# Designing a minibinder for ribosomal protein bS6m

The target is small ribosomal subunit protein bS6m from Leotiomycetes.

Target sequence: MLYELIAIVRPNNLAEVKEIARTTGSLILRNGGTIRGIRNWGVWSLPKRTRKHQALYSDGHYFIMRYDASSKVQDDVRKTLGLDPRMIKFGSVKLGDGTLEKLSRIGGEIPWDKREEF

Starting binder: MSLIEIFEKILDKIEKGKLEEAVEIMRKEFKMNEKNAKLLIKIVKSDENPDEALIRAYLYKGGLQNKKLGKELVKIAKERGYDIESAEFNN

Folding the sequences together gives this model.
Amino acid sequence: MLYELIAIVRPNNLAEVKEIARTTGSLILRNGGTIRGIRNWGVWSLPKRTRKHQALYSDGHYFIMRYDASSKVQDDVRKTLGLDPRMIKFGSVKLGDGTLEKLSRIGGEIPWDKREEF
Amino acid sequence: MSLIEIFEKILDKIEKGKLEEAVEIMRKEFKMNEKNAKLLIKIVKSDENPDEALIRAYLYKGGLQNKKLGKELVKIAKERGYDIESAEFNN
């Protein structure tokens, strides 16, 4: 089944975002899944300050990961991310049976190592 | 103005290079600050399918805030032929 993760990681540490993406991808791969791609969306202002553990966040670093896995593996990903103190919020989308071209199309992004400009 | 009409106006401004006007629409209609509006435009411009990109980006941003909005955006995405079956947001 094809899934897409939208994750909001605490800001101000790009290495943490990359590490979360790496460990999530490794969990999927170890369990027979595949990674279609990862997209950086950069740091966004949250519409409402969000408390996670002992910190209050006004911003979050968004990234997208598209992957193939069983529903069991997808559930394990959700449980793992739910326990990660670096995660502010996340969501999951189940994608349908598209053409092969549509399944590989992941979308736009912000470069990981550059400031965005308008 | 409907949500679809708002999306269409934003896409028209982006296509014509009128990016400041697109930001203003997002600020007024989506209550989005200038920083977020600029990020959204950058994501949409870097996508092969800007219409799909705008809907998906608003679905993910809106759905993480409001489950009811997320359900409506999934319906719009399906009506536009985008390959989404379901969405689950932990908020």

Every structure and binding effect described here is computed, not measured.

## Around the target's Trp44 and Ser45

Following the mutations Asn36 to Thr, Asp83 to Tyr and Ser86 to Gln, the binder is predicted to bind far less tightly. Originally, Asn36 rests against target Trp44 and hydrogen-bonds to the Ser45 backbone, while binder residues 83 and 86 make backbone bonds with target Gly96 and Lys94. The variant cannot be placed reliably, so the cause is unclear. The starting design remains the incumbent, the best so far.

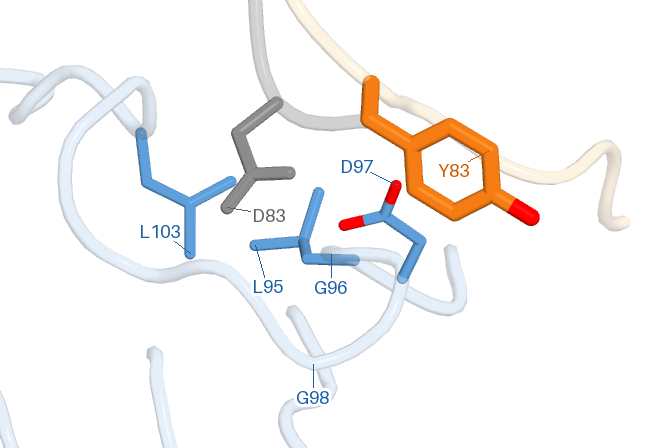
Asp83 to Tyr near target Gly96 and Asp97, with the old side chain gray, the new one orange and target residues blue. Here and below, any dashes link polar atoms that lie close in one sampled model; the text goes by what most predictions agree on, which may be fewer bonds.

By the model's reckoning, Asn36 to Met with Asn91 to Asp makes a far weaker binder. No dependable pose emerges, but binder Asn91 only grazes target Lys89 to begin with, so losing the Asn36 amide is the likelier cause.

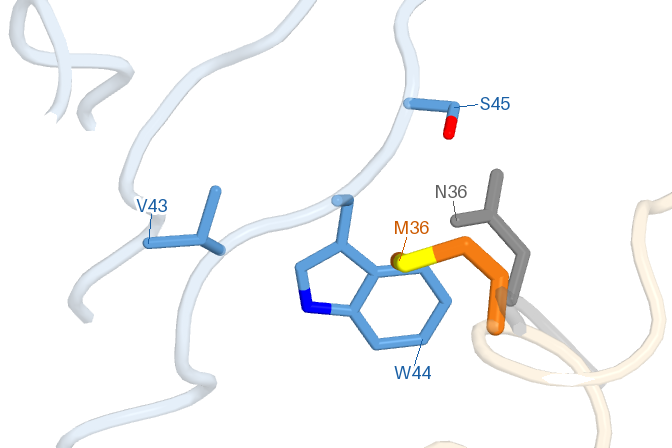
Asn36 to Met, overlaid on the earlier pose, beside target Trp44 and Ser45.

The design with Lys35 to Asn and Lys61 to Ala is predicted to be sharply affinity-lowering. It gives up side chains that form a salt bridge with target Asp59 and a hydrogen bond with target Tyr62. Either loss could matter, and the new pose is too uncertain to say.

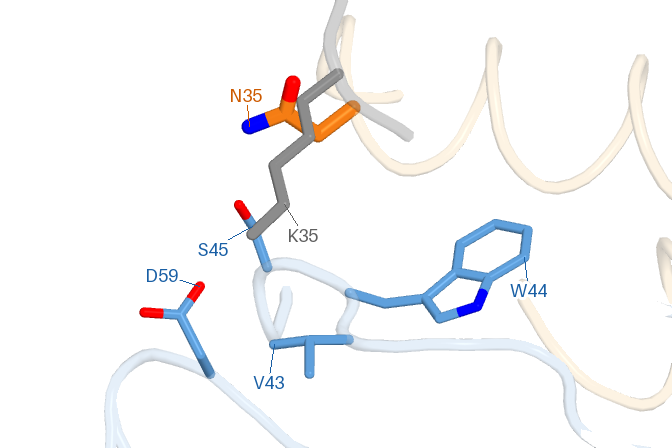
Lys35 to Asn, overlaid on the earlier pose, near target Ser45 and Asp59.

After Asn36 to Pro, Lys61 to Tyr and Leu64 to Asn, binding is expected to be far weaker. Tyr61 reaches the backbone of target Ser45, but Pro36 loses its bond there and may strain its helix. Asn64 trades hydrophobic contact with target Ile6, Ile8 and Phe90 for a bond from its backbone to target Lys89. Any of these could contribute.

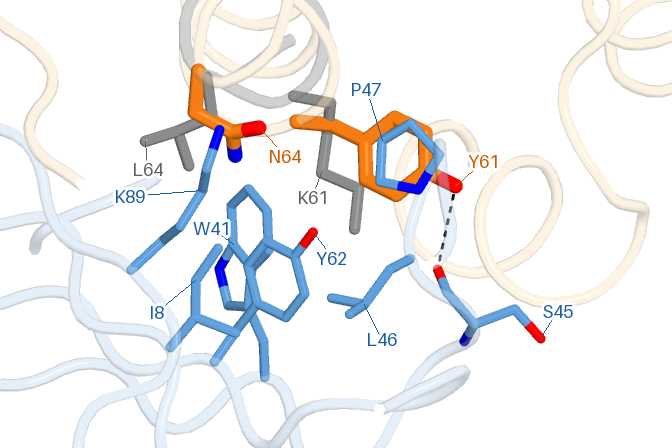
Leu64 to Asn and Lys61 to Tyr among target Ile8, Ser45, Tyr62 and Lys89.

The model rates Asn36 to Val with Asp83 to Trp far below the incumbent and finds no trustworthy pose. Valine cannot supply a side-chain bond to target Ser45. Every design lacking Asn36 has now fared badly, which suggests it matters, though it has not been mutated alone.

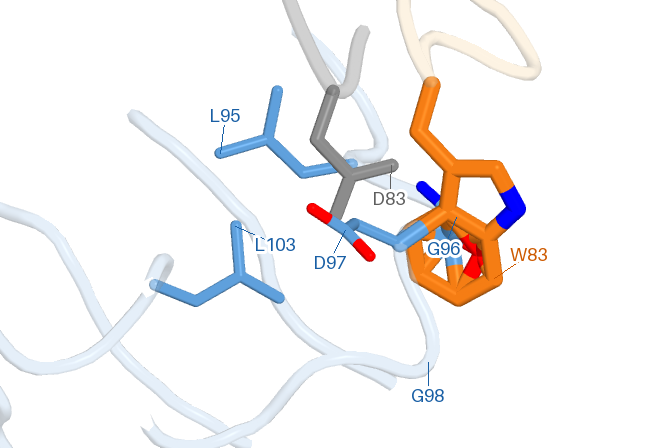
Asp83 to Trp near target Gly96, Asp97 and Leu103.

Lys61 to His is computed to be affinity-enhancing and becomes the incumbent. Histidine keeps the contact with target Trp44 and the hydrogen bond to Tyr62, and adds packing against target Pro47. A compact polar ring seems to suit this ring-lined patch, even though binder Leu64 loses touch with target Phe90.

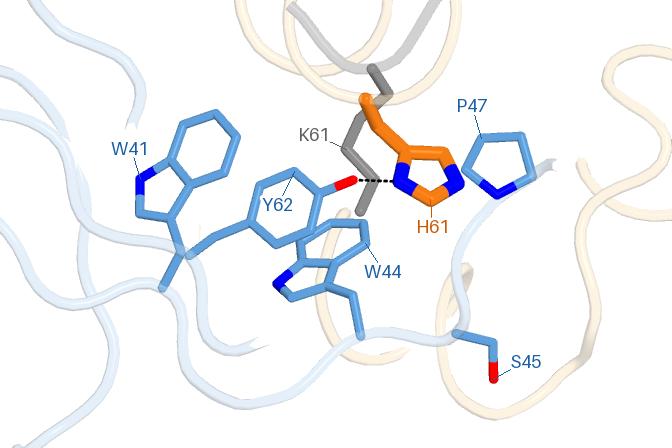
Lys61 to His among target Trp44, Pro47 and Tyr62.

## The strand pairing and neighboring helices

With Ile84 changed to Val, the binder is predicted to hold about as tightly as the incumbent. Both side chains lean on target Val93, so isoleucine's extra carbon appears dispensable. Ties like this are not carried forward.

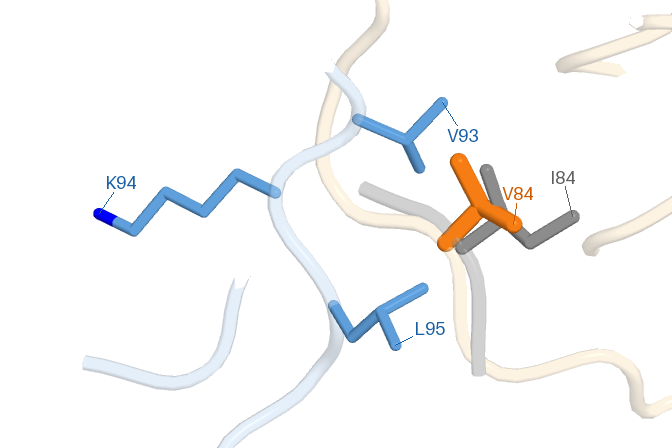
Ile84 to Val beside target Val93, Lys94 and Leu95.

In the model's estimate, Leu39 to Asn, Gln65 to His and Glu88 to Asp together make a stronger binder, and all three are kept. Asn39 still touches target Trp44 and Ile110 while adding a hydrogen bond to the Val43 backbone. His65 stays against target Pro47 and gains a bond to Tyr62. Asp88 preserves the backbone pairing with target Ser92, although binder Asn90 loses its pairing with target Phe90. The new bonds may help, but no single mutation can take the credit.

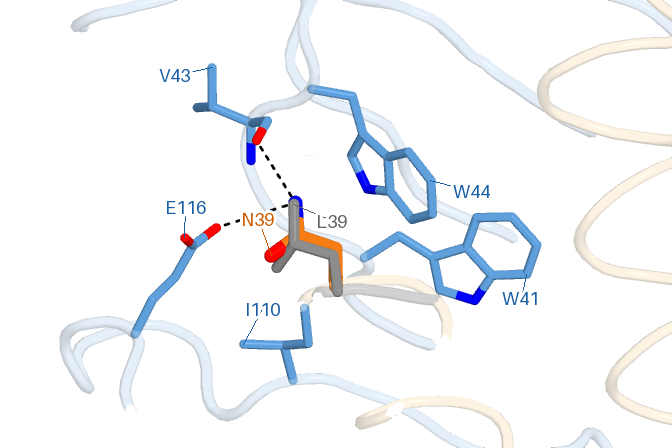
Leu39 to Asn near target Val43, Trp44 and Ile110.

Leu64 to Ile with Asp88 to Asn is modelled as affinity-preserving. Ile64 adds contacts with target Ile6 and Phe90, without evident benefit. Position 88 holds target Ser92 through its backbone, which may explain why its charge can go.

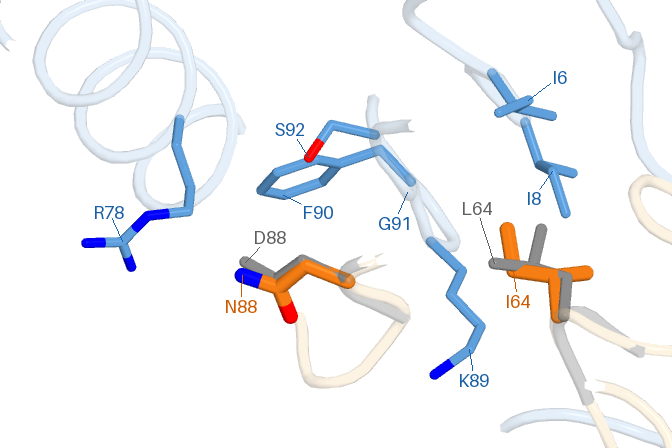
Leu64 to Ile and Asp88 to Asn with target Ile6, Ile8, Phe90 and Ser92.

Following Ala87 to Ser, predicted binding stays about the same. Alanine only brushes target Ser92 and Val93, and serine finds no lasting partner. Nearby shifts may cancel: binder Ser86 gains a bond to target Ser92, while binder Glu85 loses its salt bridge to target Lys94.

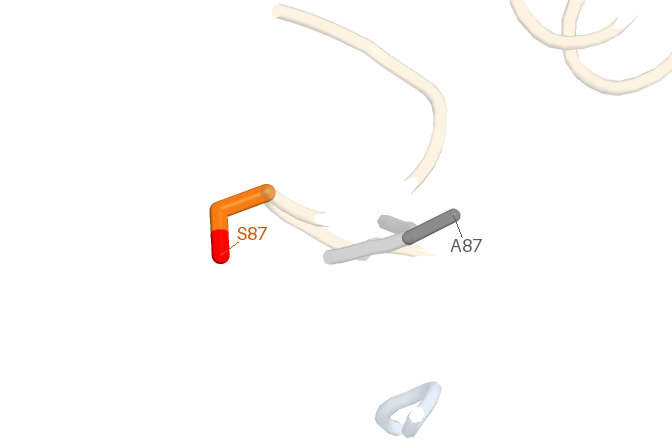
Ala87 to Ser, with the old binder overlaid on the new pose and no target residue close enough to draw.

## Along the target's C-terminal stretch

The model judges the Ile43 to Val design about as good a binder as the incumbent. Valine keeps target Trp41 but no longer reaches Trp44, Gly108 or Glu109, suggesting that those extra contacts add little.

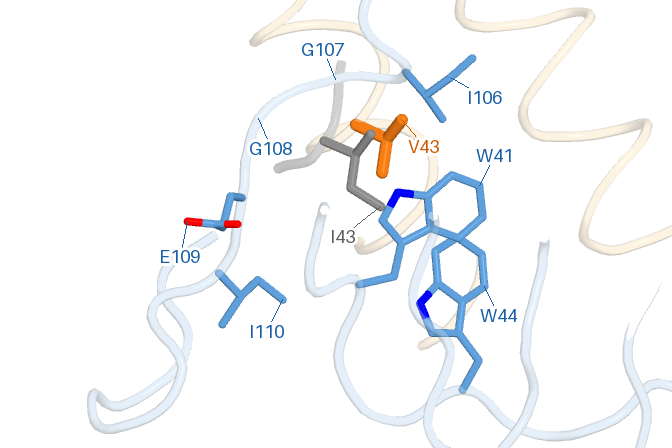
Ile43 to Val near target Trp41, Trp44, Gly108 and Glu109.

Leu40 to Ala with Asp47 to Ser is predicted to enhance affinity, and this design takes over as incumbent. Ala40 largely withdraws from target Trp44, and Ser47 stays against target Gly107 but drops the bond to the Gly108 backbone. These losses do not explain the gain. It may be indirect, since binder Lys35 now bonds to target Ser45 and binder Leu64 shifts from target Ile8 to Ile6.

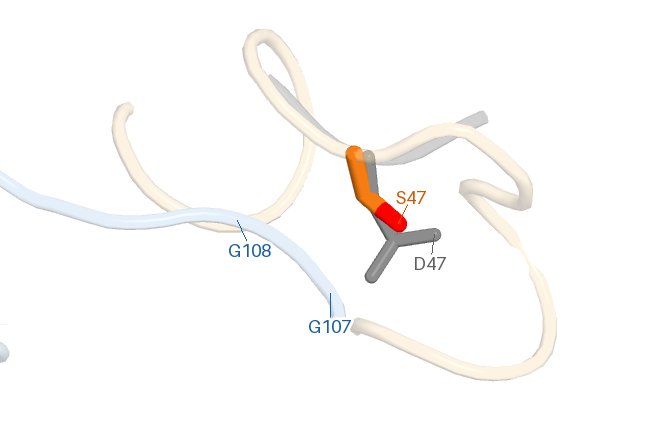
Asp47 to Ser beside target Gly107 and Gly108.

After Lys38 to Phe and Asp83 to His, the binder is expected to bind about as tightly as before. Binder residues 23, 38 and 41 all let go of target Phe118. His83 keeps the backbone pairing with target Gly96 and removes a negative charge near target Asp97. Either the effects offset each other or neither matters much.

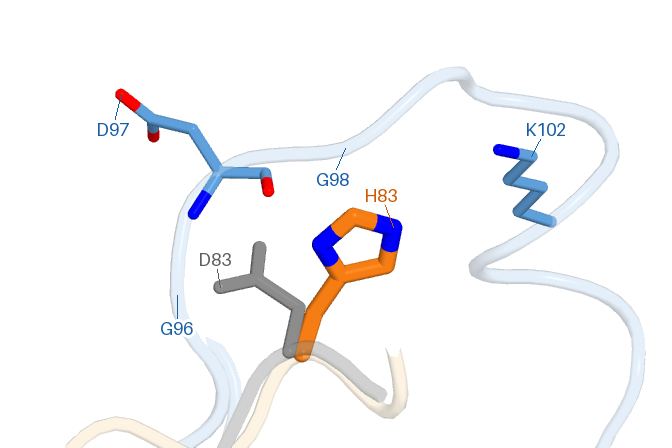
Asp83 to His near target Gly96, Asp97 and Gly98.

By the model's reckoning, Ser46 to Thr matches the incumbent. Both residues offer a hydroxyl to the backbone of target Glu109, and the added methyl seems to be tolerated.

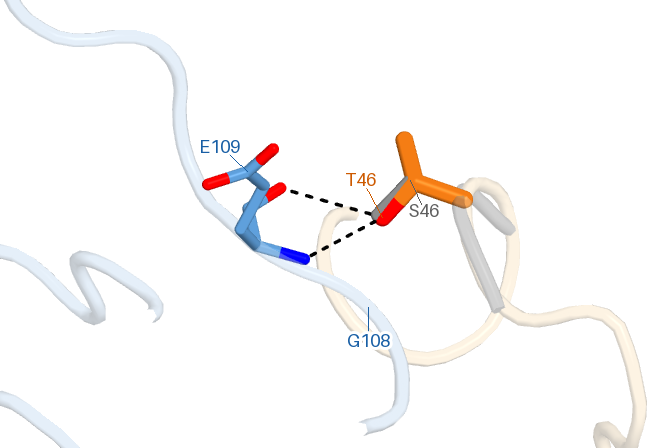
Ser46 to Thr beside target Gly108 and Glu109.

Asp83 to Ser is computed to preserve affinity. Serine leaves target Gly96 and Asp97 for Leu100, shedding both hydrogen bonds and a likely charge repulsion. Aspartate is apparently not required here.

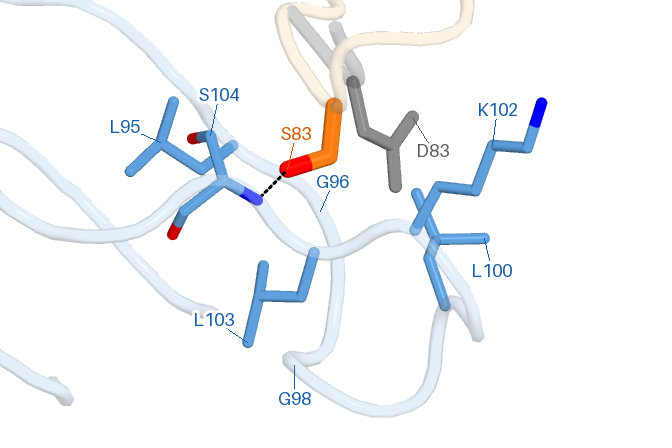
Asp83 to Ser near target Gly96, Gly98 and Leu100.

## Around the target's Trp41

Following Leu19 to Phe, Met32 to Arg and Tyr60 to Arg, predicted binding is far weaker. Tyr60 hydrogen-bonds to target Glu4 and lies against Ile6, Trp41 and Ile64. Arg60 keeps those neighbors and forms a salt bridge with Glu4, but brings positive charge onto a largely hydrophobic patch near target Arg66. That is a plausible cost, though the other mutations may share the blame: Phe19 loses target Phe118, and Arg32 scarcely reaches target Pro47.

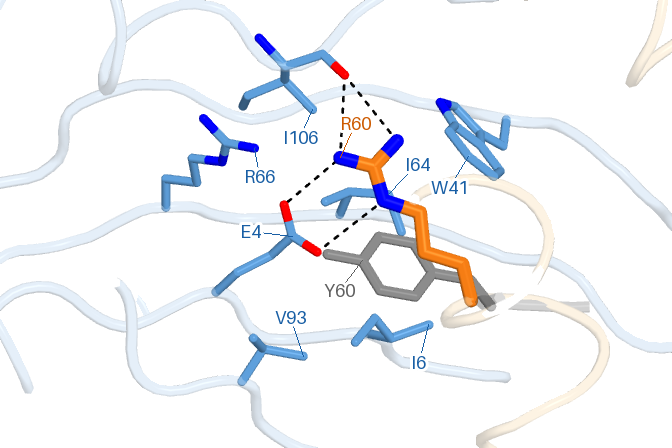
Tyr60 to Arg among target Glu4, Ile6, Trp41, Ile64 and Arg66.

The model puts Asn39 to Ile level with the incumbent. Isoleucine still touches target Trp44 and Ile110 but cannot bond to the Val43 backbone, so that bond seems optional, or replaceable by hydrophobic packing.

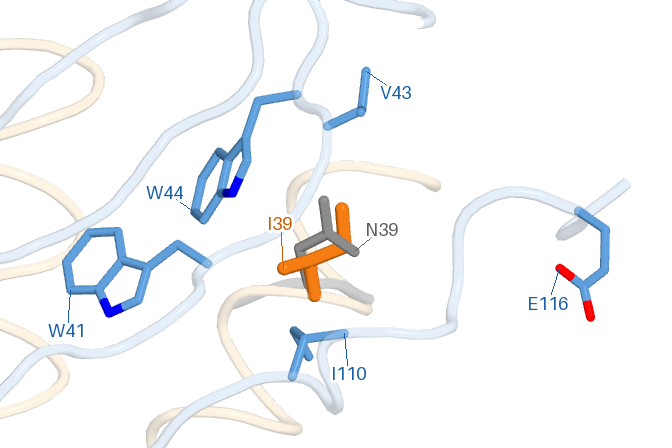
Asn39 to Ile near target Val43, Trp44 and Ile110.

## The whole interface

The best design carries Leu39 to Asn, Leu40 to Ala, Asp47 to Ser, Lys61 to His, Gln65 to His and Glu88 to Asp. It is predicted to bind far better than the start, with a confidently modelled interface.

Final binder: MSLIEIFEKILDKIEKGKLEEAVEIMRKEFKMNEKNAKNAIKIVKSSENPDEALIRAYLYHGGLHNKKLGKELVKIAKERGYDIESADFNN

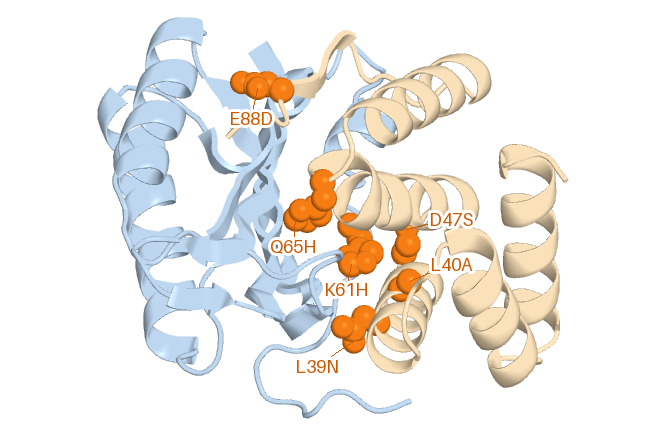
The final complex, with the target pale blue, the binder pale orange and side chains that differ from the start as orange spheres.

The predictions favor a binder that surrounds target Trp44, Ser45 and Pro47 with side chains able both to pack and to hydrogen-bond: Asn36, Lys35 and histidines at 61 and 65. Only His61 shows its benefit in isolation. They also favor retaining aromatic Tyr60 and an aliphatic residue at 64 over the target's sheet, and the smaller Ala40 and Ser47 as a pair.

The binder's strand holds target Ser92 and Lys94 mainly through its backbone, and positions 83, 84, 87 and 88 accept some variation, as do helical positions 39, 43 and 46. The mutations to avoid, all inferred from combined changes, are those that replace Asn36, strip both the Lys35 salt bridge and the side chain at 61, make position 64 polar, or put a positive charge at 60.